# Designing a minibinder against a Bradyrhizobium EthD domain protein

The target was an EthD domain-containing protein from Bradyrhizobium, or possibly one domain of it.

Target sequence: MPAAFFVVRAIVPDAGKRAAFDRWYETEHVPDAVKAFGVSKAWRFWSLDDPSLHQAMYQFDDEAKLAAMLKGDALQKLVADFERDWPDVKRSRETLVLAQEFAK

Starting 79-residue minibinder: GGVEIMASDLFVIGEEMGIPAKKARPARRVFAKIAENYNEGNEEAVKKQLEKLKKVLSPEKYEEFLKRFEALIEKKKKQ

Structure prediction before any mutation:
């Protein structure tokens, strides 16, 4: 069954706050999300085209596991934590299904 | 007082101070409470959170935080 991904993009408009946002996400938010989602793999990215744009990406075993997470309470707690700490950072989400994986 | 601060303003102070990784998350939890209580004008709650921060940071880092926090407040007053 193909993997599915939960993607969260964030805009950090104040350049002076990006290092702190990076550290917070690395040491606090990703570990909390990985635990809450029950996933084994996650990535974080800063956009090369837009320095304000951050992306977190979480791999689920399949679409069913991702759908189950979205119906539960795990995301609500993570959203509350984010809004508590970063009320000036807007987010968007995307859900994806793996169409192709190629490795050499 | 009459200015508002964000938790992220205090997170920036923590990063600039170089708080050790082991202490960074506990410090951020206290920083967020300081910002919240400060904005509510709850001086007693701010004092309680500062006492918690004193237990999280070394004495030298605690004194540096107080100086940077005061400077942040003064900077906000001039905006």
């Amino acid at each position: 069954m193909p993997a599915a991904f939960f993607v969260v993009r964030a805009i950090v408009p104040d350049a002076g706050k990006r290092a702190a946002f990076d550290r917070w996400y690395e040491t606090e938010h990703v570990p909390d999300a990985v635990k809450a989602f029950g996933v084994s793999k996650a990535w974080r990215f800063w956009s090369l085209d837009d320095p304000s744009l951050h992306q977190a990406m979480y791999q689920f075993d399949d679409e069913a596991k991702l759908a189950a997470m979205l119906k539960g309470d795990a995301l609500q707690k993570l959203v509350a934590d984010f809004e508590r700490d970063w009320p000036d950072v807007k987010r968007s989400r995307e859900t994806l299904v793996l169409a192709q994986e190629f490795a050499k | 007082g009459g200015v508002e601060i964000m938790a992220s303003d205090l997170f920036v102070i923590g990063e600039e101070m170089g708080i050790p990784a082991k202490k960074a998350r506990p410090a951020r939890r206290v920083f967020a409470k300081i910002a919240e209580n400060y904005n509510e004008g709850n001086e007693e709650a701010v004092k309680k959170q500062l006492e918690k921060l004193k237990k999280v940071l070394s004495p030298e880092k605690y004194e540096e935080f107080l100086k940077r926090f005061e400077a942040l407040i003064e900077k906000k007053k001039k905006q």

The target site comprised a helical stretch bearing Lys17, Ala20, Arg23, Trp24, Glu28 and Asp32, and a neighboring segment from Arg84 to Asp88 that included Trp86. All structures and binding effects described here were computed, and none was tested experimentally.

## 1. Glu15→Ile, Ala21→Tyr, Arg25→Lys

In the binder's first helix, Glu15 lay against target Ala20 and Arg23. In its second, Ala21 had no steady contact, while Arg25 touched target Glu28 and formed a salt bridge with Asp32. The variant ranked higher than the start and became the parent sequence.

In a shifted pose, Ile15 additionally reached target Trp24 and Trp86, Tyr21 met Glu28, and Lys25 lost the bridge. Added nonpolar packing may have outweighed that loss.

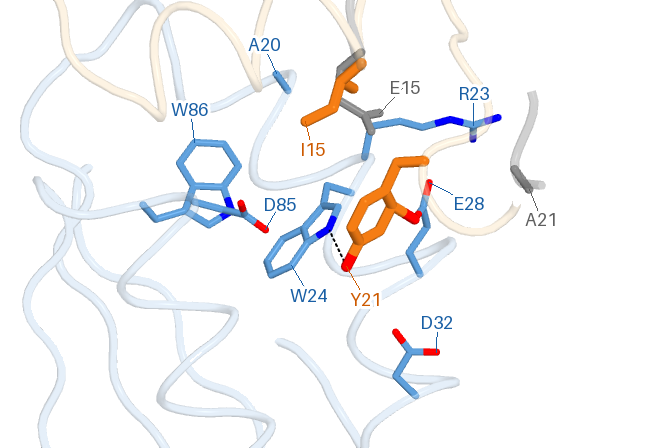
Glu15→Ile and Ala21→Tyr near target Trp24, Glu28 and Trp86, with old side chains gray, new ones orange and target residues blue. Dashes in these pictures mark polar contacts in a single prediction; the text counts only contacts that most of the models share.

## 2. Ile19→Val, Lys25→Arg, Arg28→Asn

The binder's loop residue Ile19 had no steady partner, Lys25 sat near the target's like-charged Lys77, and Arg28 grazed target Asp85. This variant ranked far lower than the parent sequence.

Arg25 regained target Asp32, Asn28 brushed Arg84 and Asp85, and Val19 stayed unengaged. These contacts did not explain the drop.

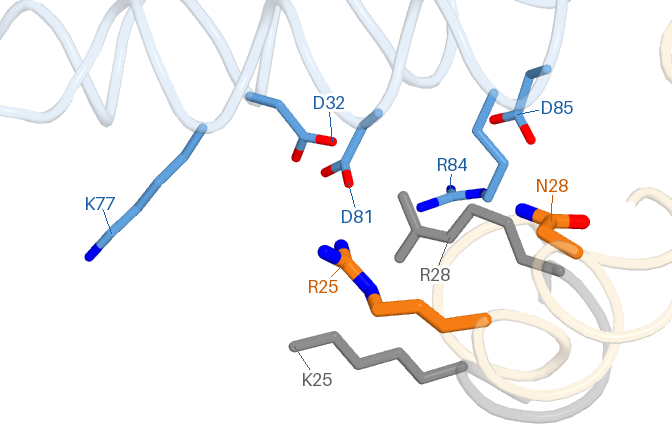
Arg28→Asn and Lys25→Arg near target Asp32, Lys77 and Asp85.

## 3. Ala7→Arg, Ala32→Phe

Binder Ala7 and Ala32 rested on target Pro87 and Arg84, respectively. The variant was expected to be a far weaker binder. It could not be placed reliably, perhaps because larger side chains did not fit where the alanines had.

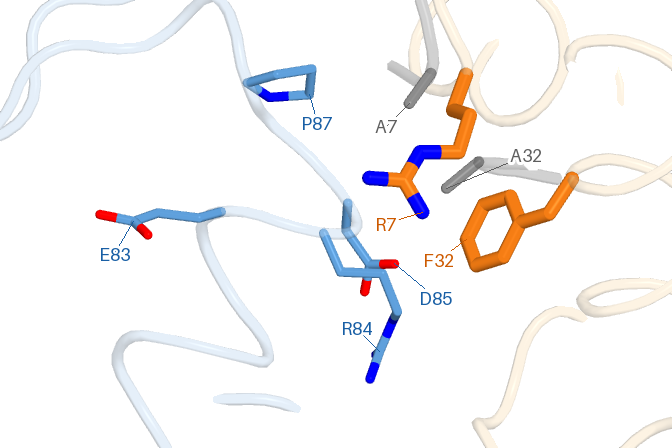
Ala7→Arg and Ala32→Phe with target Arg84 and Pro87.

## 4. Ala7→Leu, Lys22→Ile, Arg29→Lys

Binder Ala7 touched target Pro87, Lys22 paired with Asp32, and Arg29 lay against the like-charged Arg84. The combination ranked far lower, and its pose was uncertain. Losing the salt bridge or crowding position 7 could have been responsible.

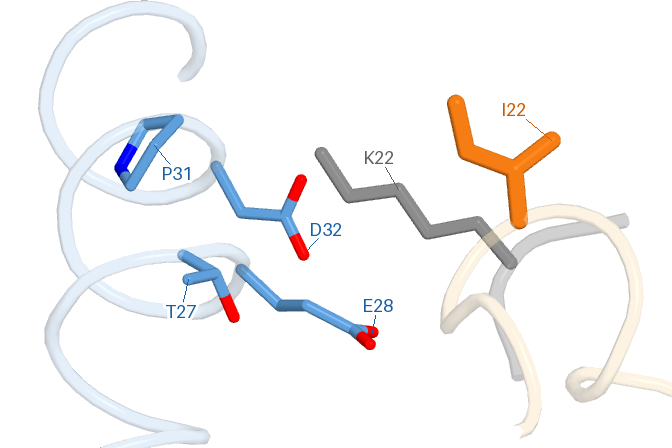
Lys22→Ile with target Glu28 and Asp32, overlaid on the parent's pose.

## 5. Lys25→Arg, Arg28→Asn, Arg68→Lys

Binder Lys25 was near target Lys77 and Arg28 skimmed Asp85, while Arg68, in the binder's fourth helix, had no steady contact. Ranking higher, this variant became the parent sequence.

The pose shifted: Arg25 bridged to target Asp32 and hydrogen-bonded to the backbone of Glu28, and Asn28 also bonded to Glu28. The binder's Ile19 backbone gained a hydrogen bond to target Arg23. This polar network probably helped. Variant 2 shared two of these mutations, however, and contacts did not reveal why it settled differently.

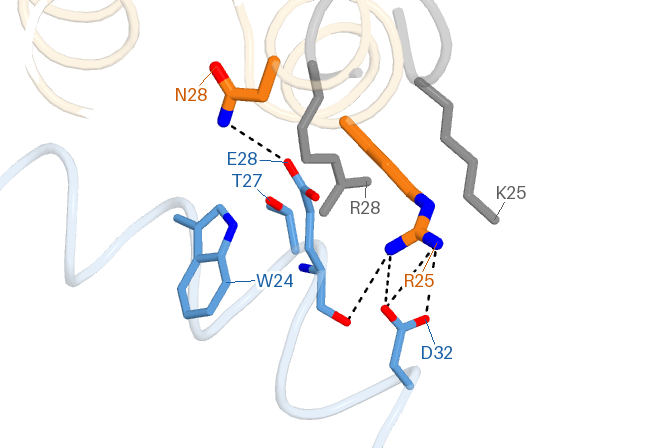
Lys25→Arg and Arg28→Asn near target Glu28 and Asp32.

## 6. Glu4→Lys, Met6→Glu, Lys68→Arg

Met6, just before the binder's first helix, covered target Pro87 and Asp88; Glu4 and Lys68 had no lasting contacts. The variant ranked lower.

Glu6 formed a salt bridge with target Lys17 but sat close to Asp88. Repulsion and lost packing plausibly cost more than the bridge supplied.

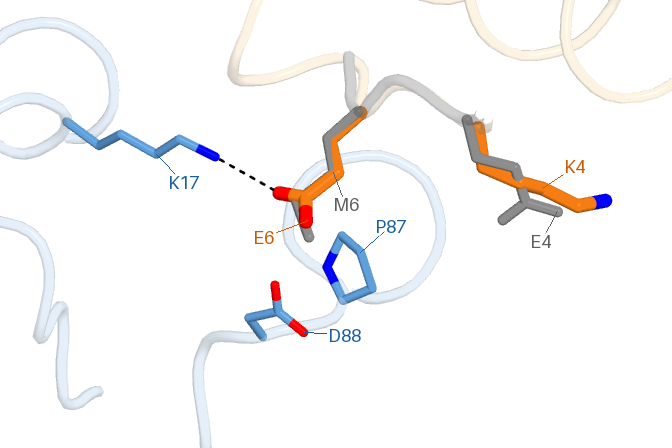
Met6→Glu and Glu4→Lys with target Lys17, Pro87 and Asp88.

## 7. Ser8→Trp, Phe11→Ile, Ala24→His

Binder Ser8 hydrogen-bonded to target Lys17 and touched Trp86. Phe11 nestled against target Trp24, Asp85 and Trp86, and binder Ala24 met Arg23 and Thr27. A far weaker binder was predicted, with no dependable pose. Added bulk at two small positions and loss of the phenyl ring were both plausible causes.

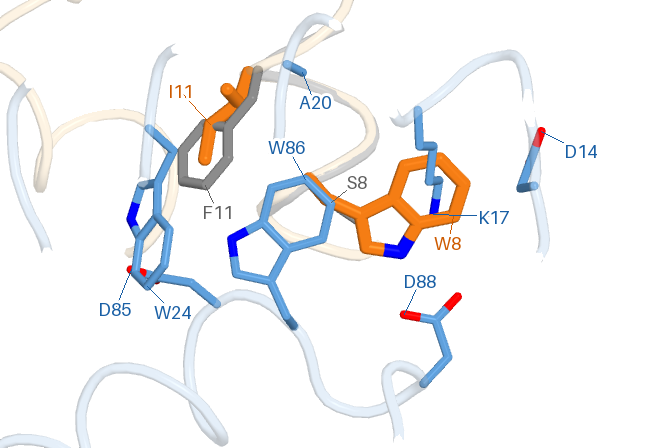
Ser8→Trp and Phe11→Ile with target Lys17, Trp24 and Trp86, overlaid on the parent's pose.

## 8. Met17→Ile, Ile19→Val

Binder Met17 had no steady target contact, and Ile19 bonded through its backbone to target Arg23. The pair ranked higher and was carried into the parent sequence.

Val19 kept that bond and Ile17 remained off the interface, so contacts did not account for the gain.

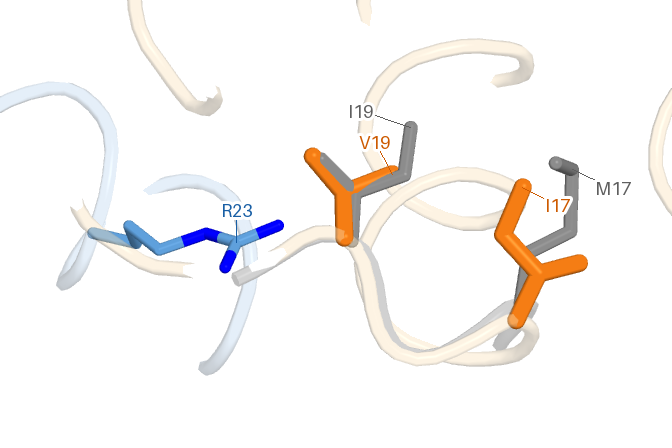
Ile19→Val and Met17→Ile with target Arg23.

## 9. Phe11→Arg, Arg25→Met

Binder Phe11 lay against target Trp24, Asp85 and Trp86, while Arg25 held Glu28 and Asp32. The variant ranked far lower and had no well-defined pose. Putting charge into an aromatic patch while removing it from an acidic one probably mismatched both.

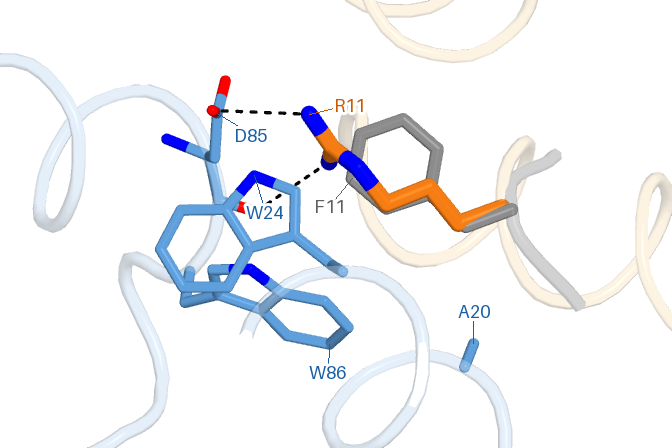
Phe11→Arg with target Trp24, Asp85 and Trp86.

## 10. Ile15→Glu, Val19→Ile

Binder Ile15 sat on target Ala19, Ala20 and Arg23, and the Val19 backbone bonded to that arginine. Restoring both starting residues was expected to give a far weaker binder.

Both positions kept their contacts, and Glu15 even added a salt bridge to Arg23. The cost of stripping water from a carboxylate beside two alanines may have dominated, although that mutation was not tested alone.

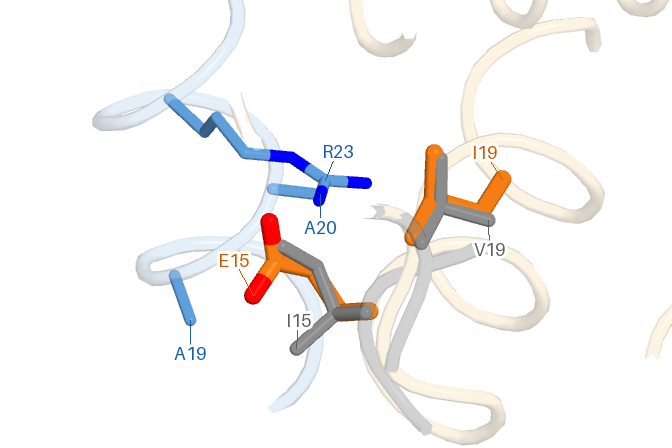
Ile15→Glu and Val19→Ile near target Ala19, Ala20 and Arg23.

## 11. Val12→Pro, Ile15→Ala, Ala24→Glu

Binder Val12 touched target Lys17, Ile15 covered Ala19, Ala20 and Arg23, and Ala24 also met Arg23. This variant ranked far lower, without a trustworthy pose. Proline may have disrupted the first helix, and alanine at position 15 offered less packing surface.

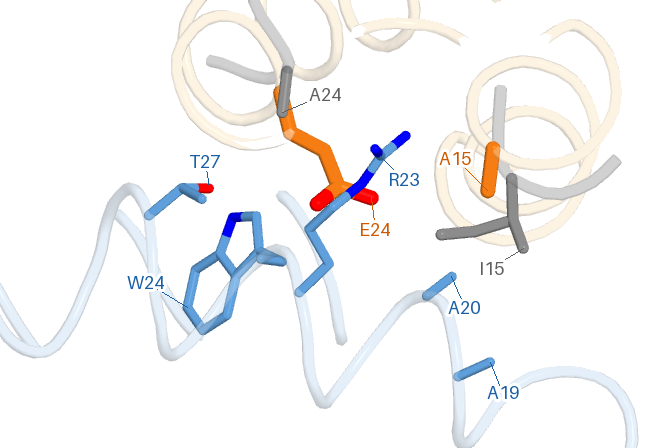
Ala24→Glu and Ile15→Ala with target Ala20 and Arg23, overlaid on the parent's pose.

## 12. Gly14→Asp, Val19→Trp, Ala24→Trp

All three binder residues bordered target Arg23: Gly14 grazed it, Val19 made a backbone hydrogen bond, and Ala24 rested against it. The result ranked far lower. Its placement was unresolved, possibly because two tryptophans overcrowded the arginine.

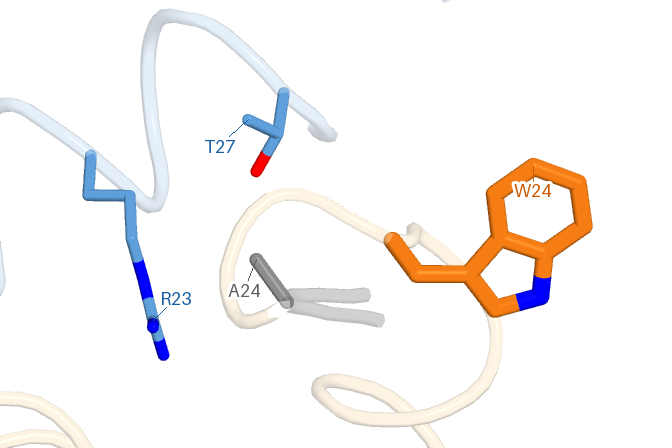
Ala24→Trp with target Arg23 and Thr27.

## 13. Phe11→Leu, Val12→Leu, Arg25→Lys

Binder Phe11 contacted the target's tryptophan pair, Val12 its Lys17, and Arg25 its Glu28 and Asp32. The variant was expected to be a far weaker binder.

It was modeled on a different surface, with Leu11 on target Leu70 and Lys71, Leu12 on Arg93, and Lys25 on Gly72 and Asp73. This suggested that the original site depended on side-chain shape as well as charge and hydrophobicity.

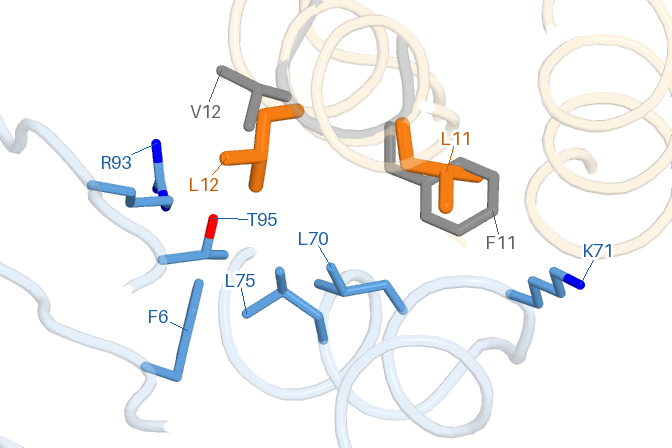
Phe11→Leu and Val12→Leu near target Leu70, Lys71 and Arg93.

## 14. Met6→Tyr, Asp9→Gln

Binder Met6 lay over target Pro87 and Asp88, and Asp9 formed a salt bridge with Lys17. Together the mutations ranked far lower. Neither new residue held a steady contact, so lost packing, lost charge pairing or both probably mattered.

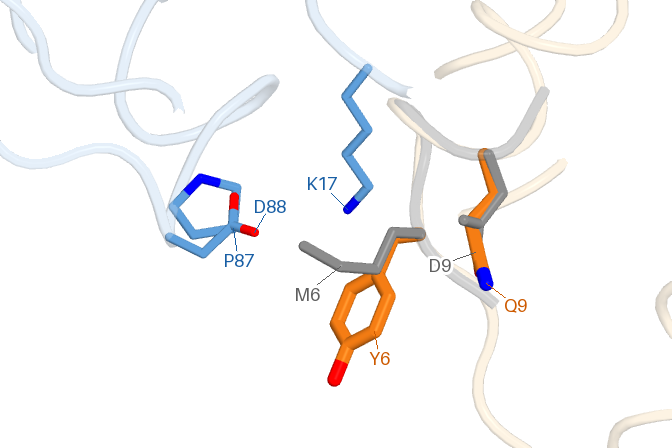
Met6→Tyr and Asp9→Gln with target Lys17, Pro87 and Asp88.

## 15. Met6→Arg, Ala24→Glu, Arg25→His

In the parent sequence, Met6 met target Pro87 and Asp88, Ala24 met Arg23, and Arg25 engaged Glu28 and Asp32. The variant ranked far lower and yielded no convincing complex. A glutamate beside a mostly neutral histidine likely suited the acidic patch poorly.

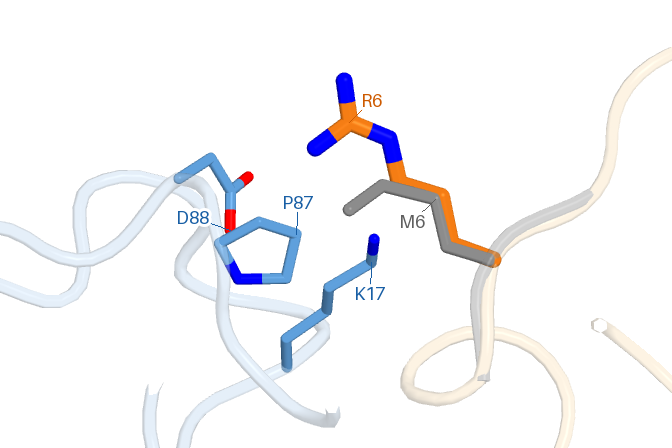
Met6→Arg with target Pro87 and Asp88, overlaid on the parent's pose.

## 16. Met6→Lys, Phe11→Arg

Binder Met6 and Phe11 together covered target Trp24 and the segment from Asp85 to Asp88. A far weaker binder was expected, and no reliable pose emerged. Positive side chains apparently could not replace nonpolar packing, despite the nearby aspartates.

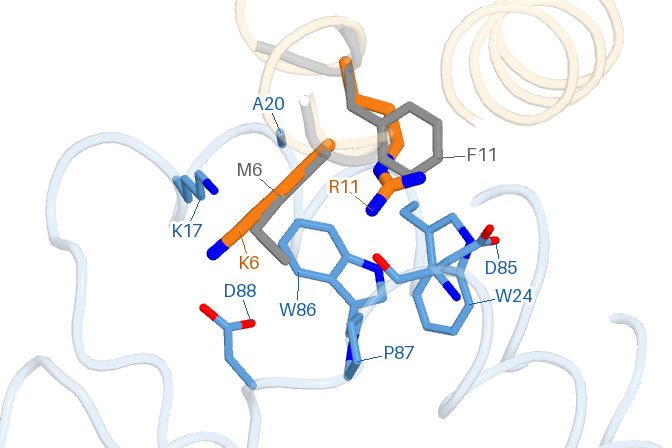
Phe11→Arg and Met6→Lys with target Trp24, Trp86 and Pro87, overlaid on the parent's pose.

## 17. Ala7→Asn, Val12→Ser, Val19→Glu

Binder Ala7 brushed target Asp85, Val12 leaned on Lys17, and the Val19 backbone bonded to Arg23. This variant ranked lower.

Asn7 hydrogen-bonded to target Asp85 and the Arg84 backbone, and Glu19 added a salt bridge to Arg23, but Ser12 only skimmed Gly16, Lys17 and Ala20. The new polar bonds, which compete with water, may not have repaid the lost packing.

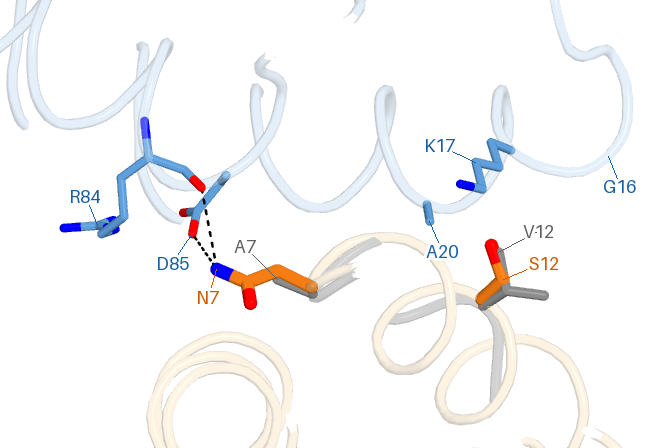
Val12→Ser and Ala7→Asn near target Lys17, Arg84 and Asp85.

## 18. Asp9→Ala, Arg25→Tyr

Binder Asp9 and Arg25 formed salt bridges with target Lys17 and Asp32, respectively. The variant ranked far lower and its position on the target was unclear, plausibly because both charge pairs were gone.

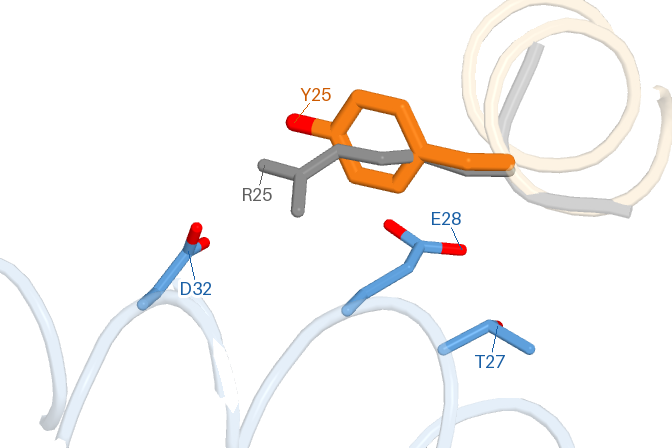
Arg25→Tyr with target Glu28 and Asp32, overlaid on the parent's pose.

## The best design and what the predictions favored

Variant 8 was the best overall: GGVEIMASDLFVIGIEIGVPYKKARPANRVFAKIAENYNEGNEEAVKKQLEKLKKVLSPEKYEEFLKKFEALIEKKKKQ

It carried Glu15→Ile, Met17→Ile, Ile19→Val, Ala21→Tyr, Arg28→Asn and Arg68→Lys. It ranked far higher than the start, with a confidently predicted interface.

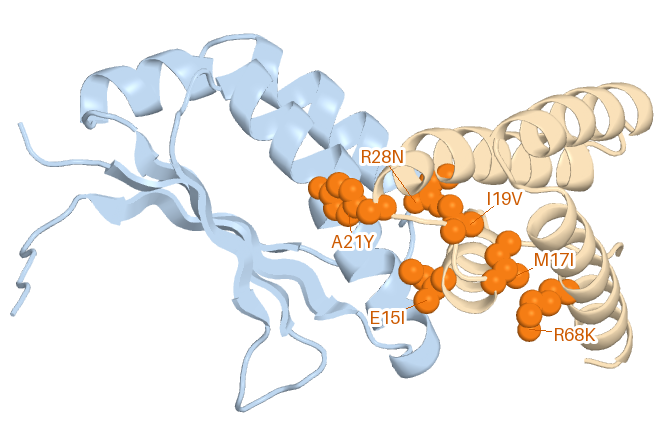
The final complex, with the target pale blue, the binder pale orange and side chains differing from the start as orange spheres.

The predictions favored nonpolar packing in and just before the binder's first helix: methionine at 6 on target Pro87, phenylalanine at 11 against Trp24 and Trp86, valine at 12 on Lys17, and isoleucine at 15 over Ala19 and Ala20. In the second helix, Tyr21 lay on target Glu26 and Thr27.

Favored polar contacts flanked this surface. Binder Ser8 and Asp9 held target Lys17, the Val19 backbone bonded to Arg23, Asn28 met Glu28, and Arg25 engaged both Glu28 and Asp32.

Because mutations always came in groups, preferences at single positions remained inferences. The predictions argued against charge at binder positions 6, 11 and 15, bulk at 7, 8 and 24, proline in the first helix, and giving up the salt bridges at 9 and 25.